A glutamate sits amid a strip of leucines and alanines on the target, the bacterial transcriptional activator XapR, placing a negative charge on a largely nonpolar, helical surface. The starting design, a 64-residue minibinder, met this surface mainly through its first two helices.

Target sequence: MERVHRIDLKLLRYFLAVAEELHFGRAAARLNMSQPPLSIHVKELENQLGTPLFVRHSRSVALTHAGKILMEESRRLLFSANQAFAARGTDRTR

Starting binder sequence: SLSPEEKEDIHHAVSLVILIAYFQLVRQAGSKEEAARFMRLARAFSKRSDLTEEEFEKTKKEYA

A model of the two together, with the target as the first chain:
Amino acid sequence: MERVHRIDLKLLRYFLAVAEELHFGRAAARLNMSQPPLSIHVKELENQLGTPLFVRHSRSVALTHAGKILMEESRRLLFSANQAFAARGTDRTR
Amino acid sequence: SLSPEEKEDIHHAVSLVILIAYFQLVRQAGSKEEAARFMRLARAFSKRSDLTEEEFEKTKKEYA
């Protein structure tokens, strides 16, 4: 069975917000959304990878090995994507 | 705990996901110039991630 990976850039943006904040609530606030849908989207990305991206403790959130790799590369990818969208002249956001 | 082999497998899976995302950007590009830029970025990523040339070309064929 062919495994189809359909990576929505939105999933990477949600992941990156949590990775930078190390706190789901602060990441949700940064994204102007509630926490439950953010957590669902992050779980979806973890499911696509087949591995957790975060380790959750009662008082803290930390990145896994996979999470650290994905954070670094997501930053590069999203920076380039955002520049391309802005260069189209239709939406100049940063 | 993760064995070295399991860590390598995870790193590879993450690399493939990122490469696929770059190819989706190529596919969604608004111009030939933008597509070429994302293709160069995909190639650069592949080289620093240690993905093989075979894996790069297979993924490009499927997703770009």

All structures and binding effects described here were computed, and none were measured.

## Mutant 1: L25V

Binder Leu25, in helix 1, lay against target Leu9, Leu77 and Ala81. L25V was predicted to be about neutral for binding, and the starting design was retained. Valine reached only Leu9, suggesting that the other contacts added little.

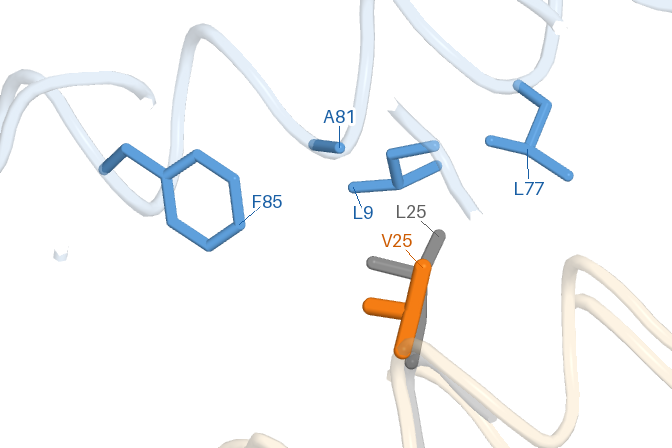
L25V near target Leu9, Leu77 and Ala81, with the old side chain gray, the new one orange and target residues blue. Each close-up shows one of several predicted models, with close polar atoms joined by dashes; only those that persist from model to model count as bonds in the text.

## Mutant 2: H11V and A21L

Two replacements were made in helix 1: H11V, where histidine touched target Ile69, and A21L, where alanine grazed Ile7, Leu12 and Leu77. The predicted outcome for binding was a steep decline. The complex could not be modelled reliably, so no contacts explained the loss or singled out either replacement.

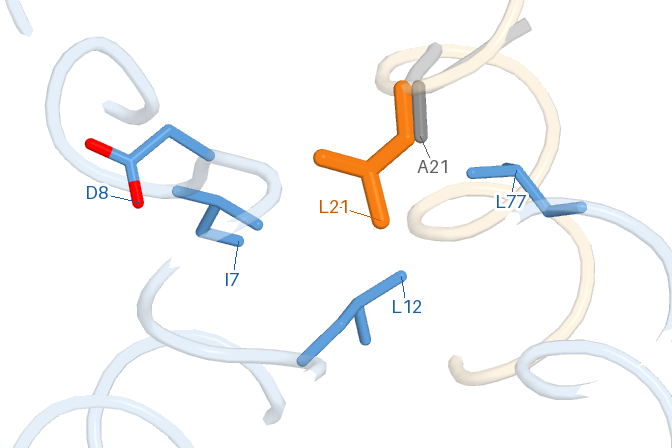
A21L near target Ile7, Leu12 and Leu77.

## Mutant 3: I18K

Binder Ile18, in helix 1, rested on target Leu70 and Glu73. The I18K change badly hurt predicted binding, and no dependable bound arrangement emerged. Although lysine can pair with glutamate, burying its charge beside Leu70 probably cost too much.

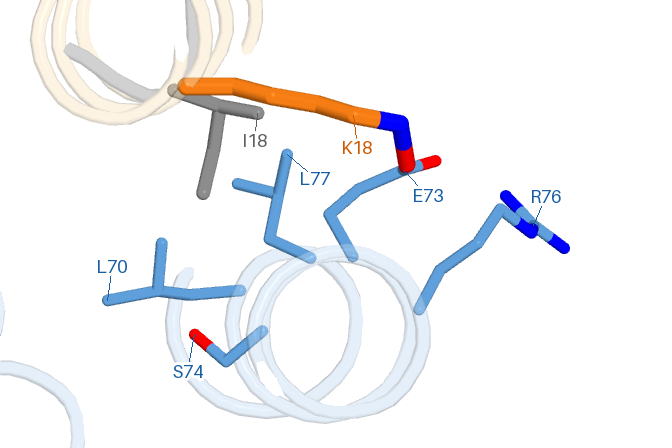
I18K near target Leu70, Glu73 and Leu77.

## Mutant 4: L25M

L25M replaced the binder leucine touching target Leu9, Leu77 and Ala81. Against the best design so far, the computed outcome was negative for binding. Methionine met Leu9 and Phe85, while binder Tyr63 lost its hydrogen bond to the backbone of target His5. Since valine had shed Leu77 and Ala81 harmlessly, the lost bond or methionine's flexibility seemed likelier causes.

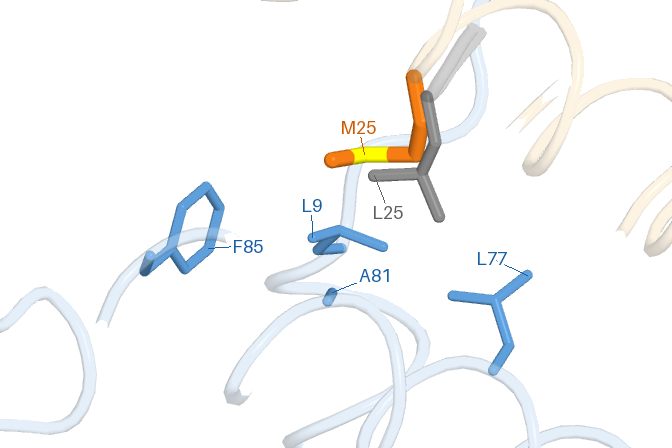
L25M near target Leu9, Leu77 and Phe85.

## Mutant 5: Q24V and L41A

Binder Gln24, in helix 1, brushed target Arg6 and Ile7, and binder Leu41, in helix 2, just reached Ser80. Predicted binding with Q24V and L41A worsened sharply. Val24 only grazed Ile7, and Ala41 made no lasting contact. Such small losses hardly explained the result; the binder's own fold may have suffered.

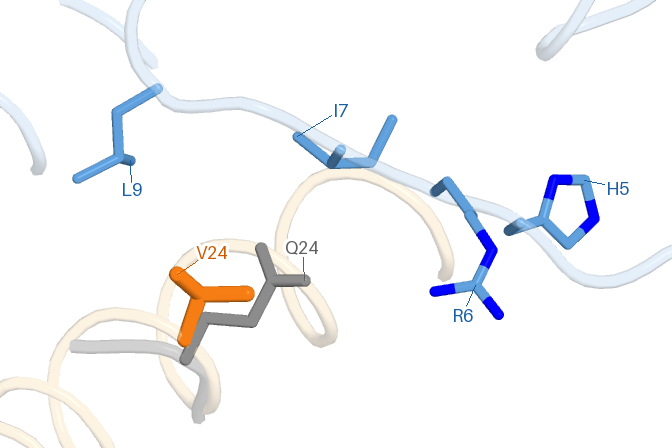
Q24V near target Arg6 and Ile7.

## Mutant 6: K7N, E34V and R37K

Binder Lys7, in helix 1, leaned on target His65. In helix 2, Glu34 touched target Ala84 and formed a salt bridge with Arg88, while binder Arg37 skimmed Gln83. With K7N, E34V and R37K present, the modelled hold on the target loosened.

Asn7 hydrogen-bonded to His65, Val34 lay against Arg88, and Lys37 made only light contacts. Binder Tyr63 also stopped packing against target His5. Losing the salt bridge plausibly contributed, though its effect was not isolated.

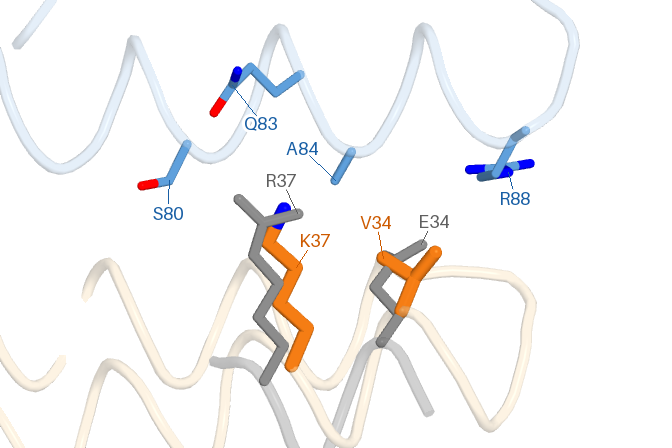
E34V and R37K near target Gln83, Ala84 and Arg88.

## Mutant 7: K7T

K7T, replacing only the binder lysine beside target His65, was predicted to be unfavorable for binding. Threonine found no consistent partner, probably because it was too short to reach the histidine.

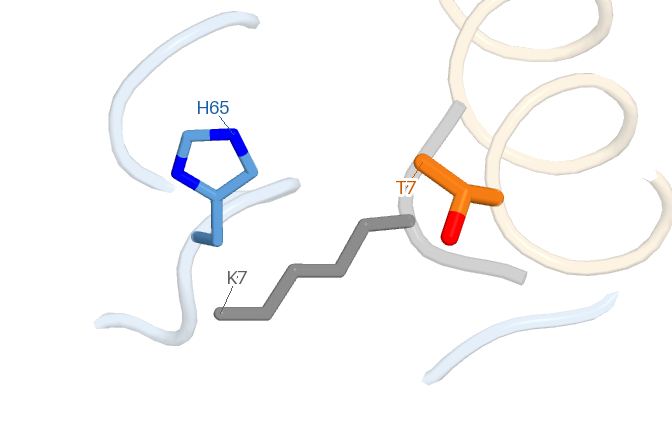
K7T near target His65.

## Mutant 8: A29V

The replacement A29V was made in a binder loop, where alanine lightly touched target Arg88. The result was a decline in predicted binding. Valine touched Arg88 just as lightly, so the contacts offered no explanation.

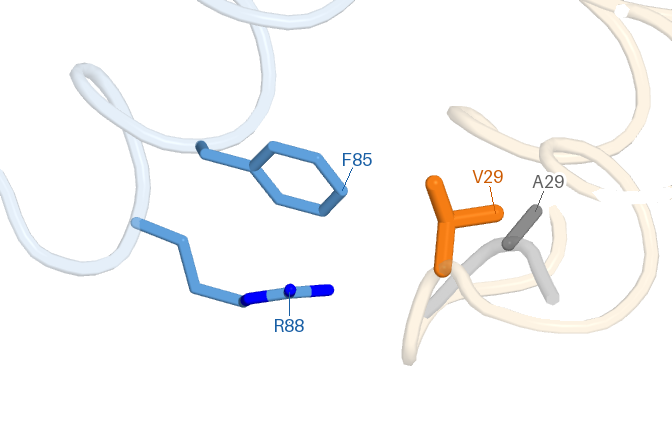
A29V near target Phe85 and Arg88.

## Mutant 9: A21S

Binder Ala21 sat just within reach of target Ile7, Leu12 and Leu77. The A21S change hurt predicted binding. Serine grazed those residues and Leu9, and binder Lys7 came away from target His65. A hydroxyl was probably a poor match for these nonpolar neighbors.

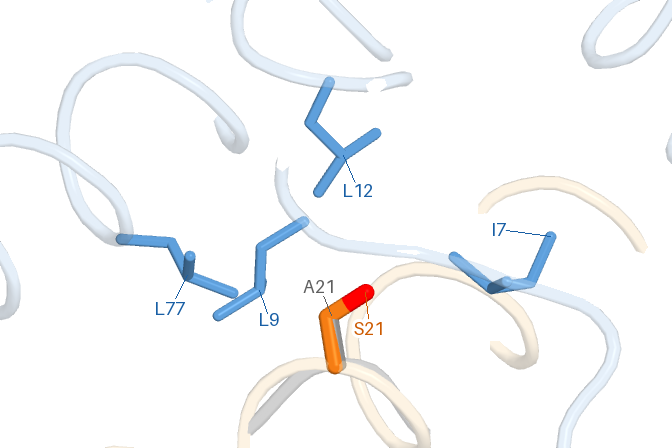
A21S near target Ile7, Leu9, Leu12 and Leu77.

## Mutant 10: V17I and Q24L

In helix 1, V17I replaced a valine lying on target Ile7 and Leu49, and Q24L a glutamine brushing Arg6 and Ile7. Compared with the best design so far, the computed outcome was positive for binding, and both were carried forward.

Ile17 added target His5 to the valine's contacts, and Leu24 settled against Ile7, although binder Lys7 left His65. Fuller hydrophobic packing likely helped, but the credit could not be divided.

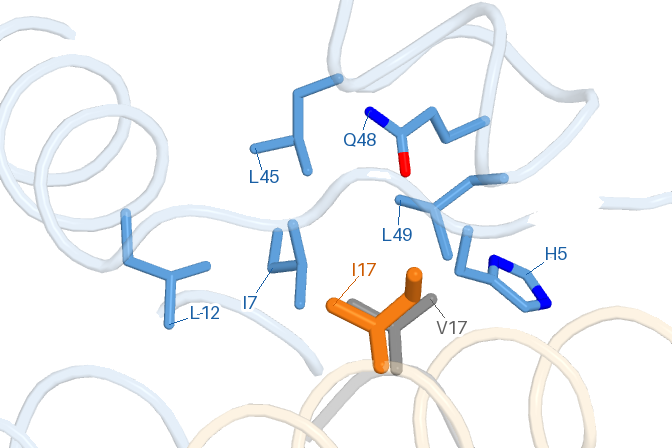
V17I near target His5, Ile7 and Leu49.

## Mutant 11: I20F and Y22I

In helix 1, binder Ile20 contacted target His5 and Ile7, and binder Tyr22 contacted Leu77. Modelled binding with I20F and Y22I worsened greatly. Ile22 kept Leu77, but Phe20 only skimmed its partners. Binder Ile17 traded target His5 for Leu45, Leu24 lost target Ile7, and Phe38 lost target Ser80, suggesting a wider disturbance of the fit.

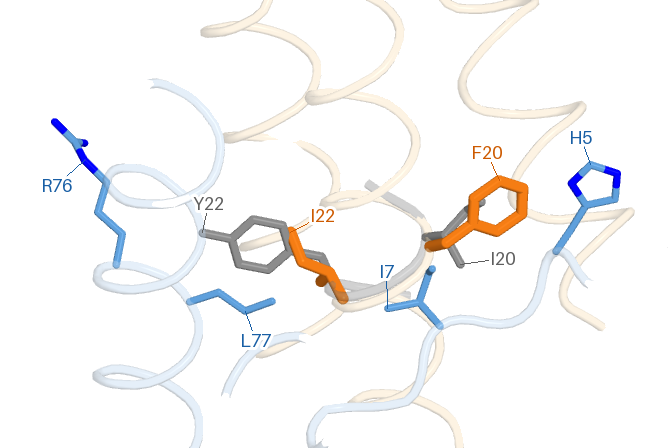
I20F and Y22I near target His5, Ile7 and Leu77.

## Mutant 12: A21G, Q28H and F38Y

In helix 1, Ala21 now rested on target Leu77, and Gln28 grazed target Leu9 and Arg88. Phe38, in helix 2, covered target Ser80, Ala81 and Ala84. With A21G, Q28H and F38Y present, the predicted hold loosened markedly.

Gly21 made only faint contacts, His28 had no stable ones, and Tyr38 kept only Ser80, whose backbone gained a hydrogen bond from binder Arg37. Lost nonpolar packing and glycine's tendency to destabilize helices were both plausible causes.

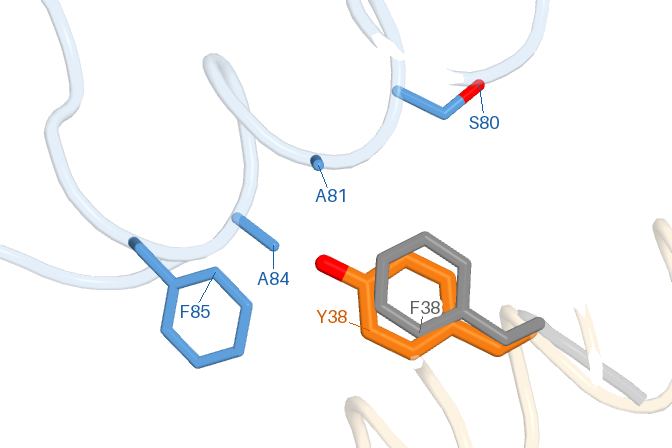
F38Y near target Ser80, Ala81 and Ala84.

## Mutant 13: F38K

F38K removed the binder's aromatic ring from target Ser80, Ala81 and Ala84. It was strongly unfavorable for predicted binding. Lysine hydrogen-bonded to the Ser80 backbone but left the alanines, and binder Glu34 lost both Ala84 and its salt bridge with Arg88. This patch of small side chains apparently needed a broad nonpolar partner.

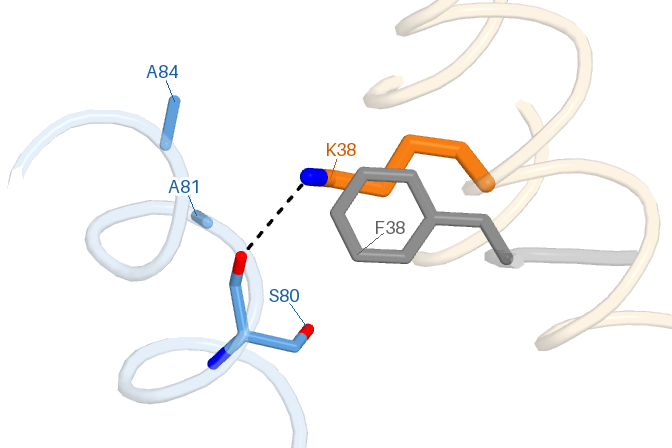
F38K near target Ser80, Ala81 and Ala84.

## Mutant 14: A13R

The replacement A13R was made in helix 1, where alanine scarcely reached target Leu49. The predicted outcome for binding was an improvement, and A13R joined the best design so far. Arginine hydrogen-bonded to the Leu49 backbone, its length probably giving access to a free carbonyl at the end of that target helix.

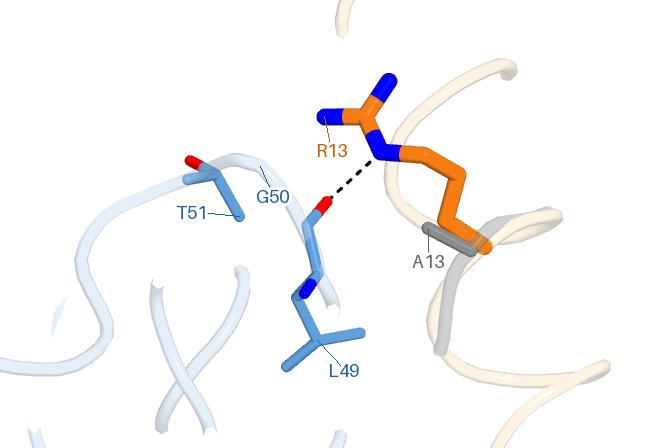
A13R near target Leu49, Gly50 and Thr51.

## Mutant 15: I10N, F38E and R48W

Binder Ile10, in helix 1, touched target Ala66, and Phe38 covered target Ser80, Ala81 and Ala84. Binder Arg48, in helix 2, formed a salt bridge with target Glu73 while lying against the like-charged Arg76. Together, I10N, F38E and R48W severely hurt predicted binding. No trustworthy complex emerged. Making two nonpolar positions polar and removing a salt bridge could each have contributed.

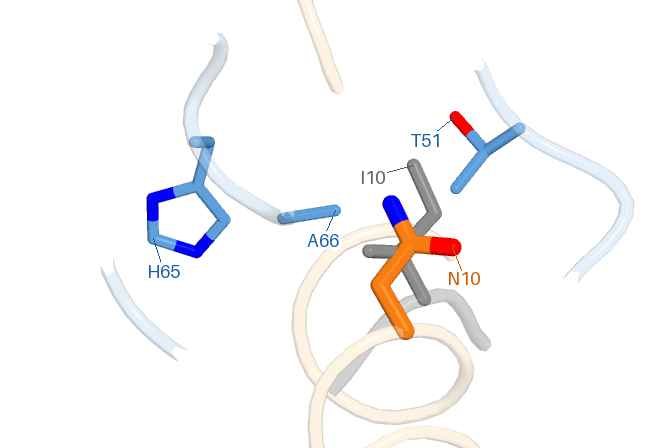
I10N near target Thr51, His65 and Ala66.

## Mutant 16: R13V, E34M and E62H

R13V replaced the arginine bonded to target Leu49, E34M the glutamate engaging Ala84 and Arg88, and E62H a helix 3 residue with no regular target partner. Against the best design so far, the computed outcome was strongly negative for binding.

Val13 met Leu49, Met34 met Ala84 and Arg88, and His62 reached target Val4, while binder Phe38 lost Ser80. The new packing apparently could not compensate for the hydrogen bond and salt bridge.

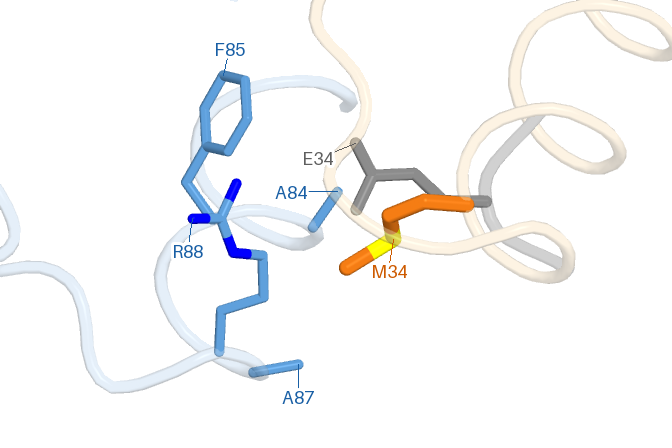
E34M near target Ala84 and Arg88.

## Mutant 17: I18M, I20A and A21F

In helix 1, Ile18 lay on target Leu70 and Glu73, Ile20 on target Ile7, and Ala21 on target Leu77. Predicted binding with I18M, I20A and A21F improved, and all three were kept.

Met18 added target Leu12 and Leu77 to the isoleucine's contacts, and Phe21 reached Leu9, Leu12 and Leu45. Ala20 made no lasting contact, binder Ile17 lost Ile7, and Phe38 lost Ser80. Deeper packing among the leucines probably outweighed these losses. Mutant 2 had therefore not ruled out bulk at position 21, where side-chain shape or the accompanying replacements may have mattered.

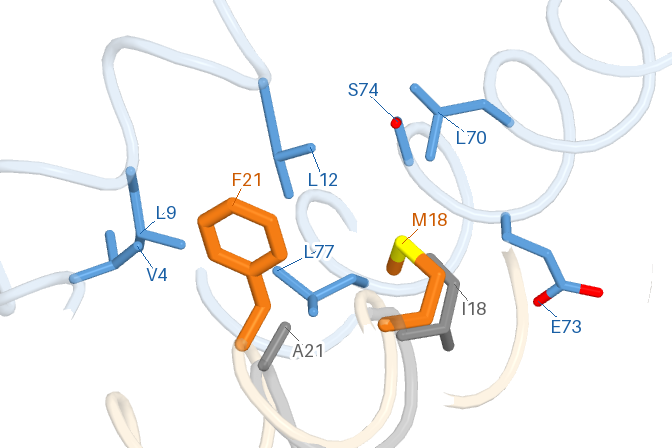
I18M and A21F near target Leu9, Leu12, Leu70 and Leu77.

## What the target favored

Mutant 17 was the best design overall, with far better predicted binding than the start. It carried A13R, V17I, I18M, I20A, A21F and Q24L.

Final binder sequence: SLSPEEKEDIHHRVSLIMLAFYFLLVRQAGSKEEAARFMRLARAFSKRSDLTEEEFEKTKKEYA

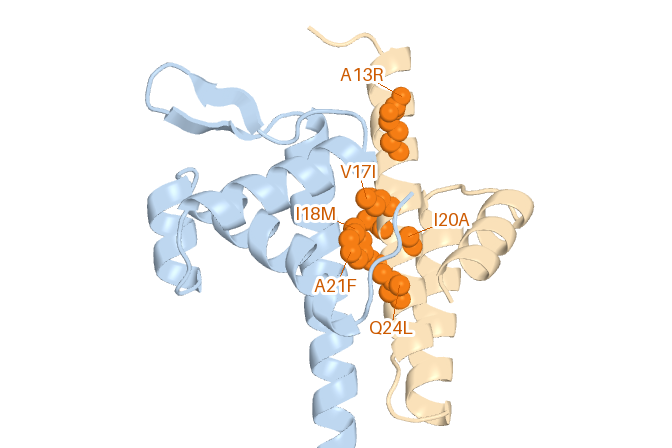
The final complex, with the target pale blue, the binder pale orange and side chains that differ from the start as orange spheres.

The predictions favored a continuous nonpolar face on binder helix 1. Ile10, Val14 and Ile17 covered target Ala66, Ile69, Leu70 and Leu49, while the large Met18 and Phe21, introduced together, reached into the leucine cluster. Position 25 accepted leucine or valine better than methionine. On helix 2, phenylalanine at position 38 best suited target Ala81 and Ala84.

Around this core, the predictions favored long polar side chains on the binder: Lys7 beside target His65, Arg13 bonded to the Leu49 backbone, Glu34 paired with Arg88, and Arg48 with Glu73. They argued against lysine at positions 18 and 38, serine at 21, threonine at 7, valine at 29, and combinations that traded the rim's hydrogen bond or salt bridges for nonpolar contact.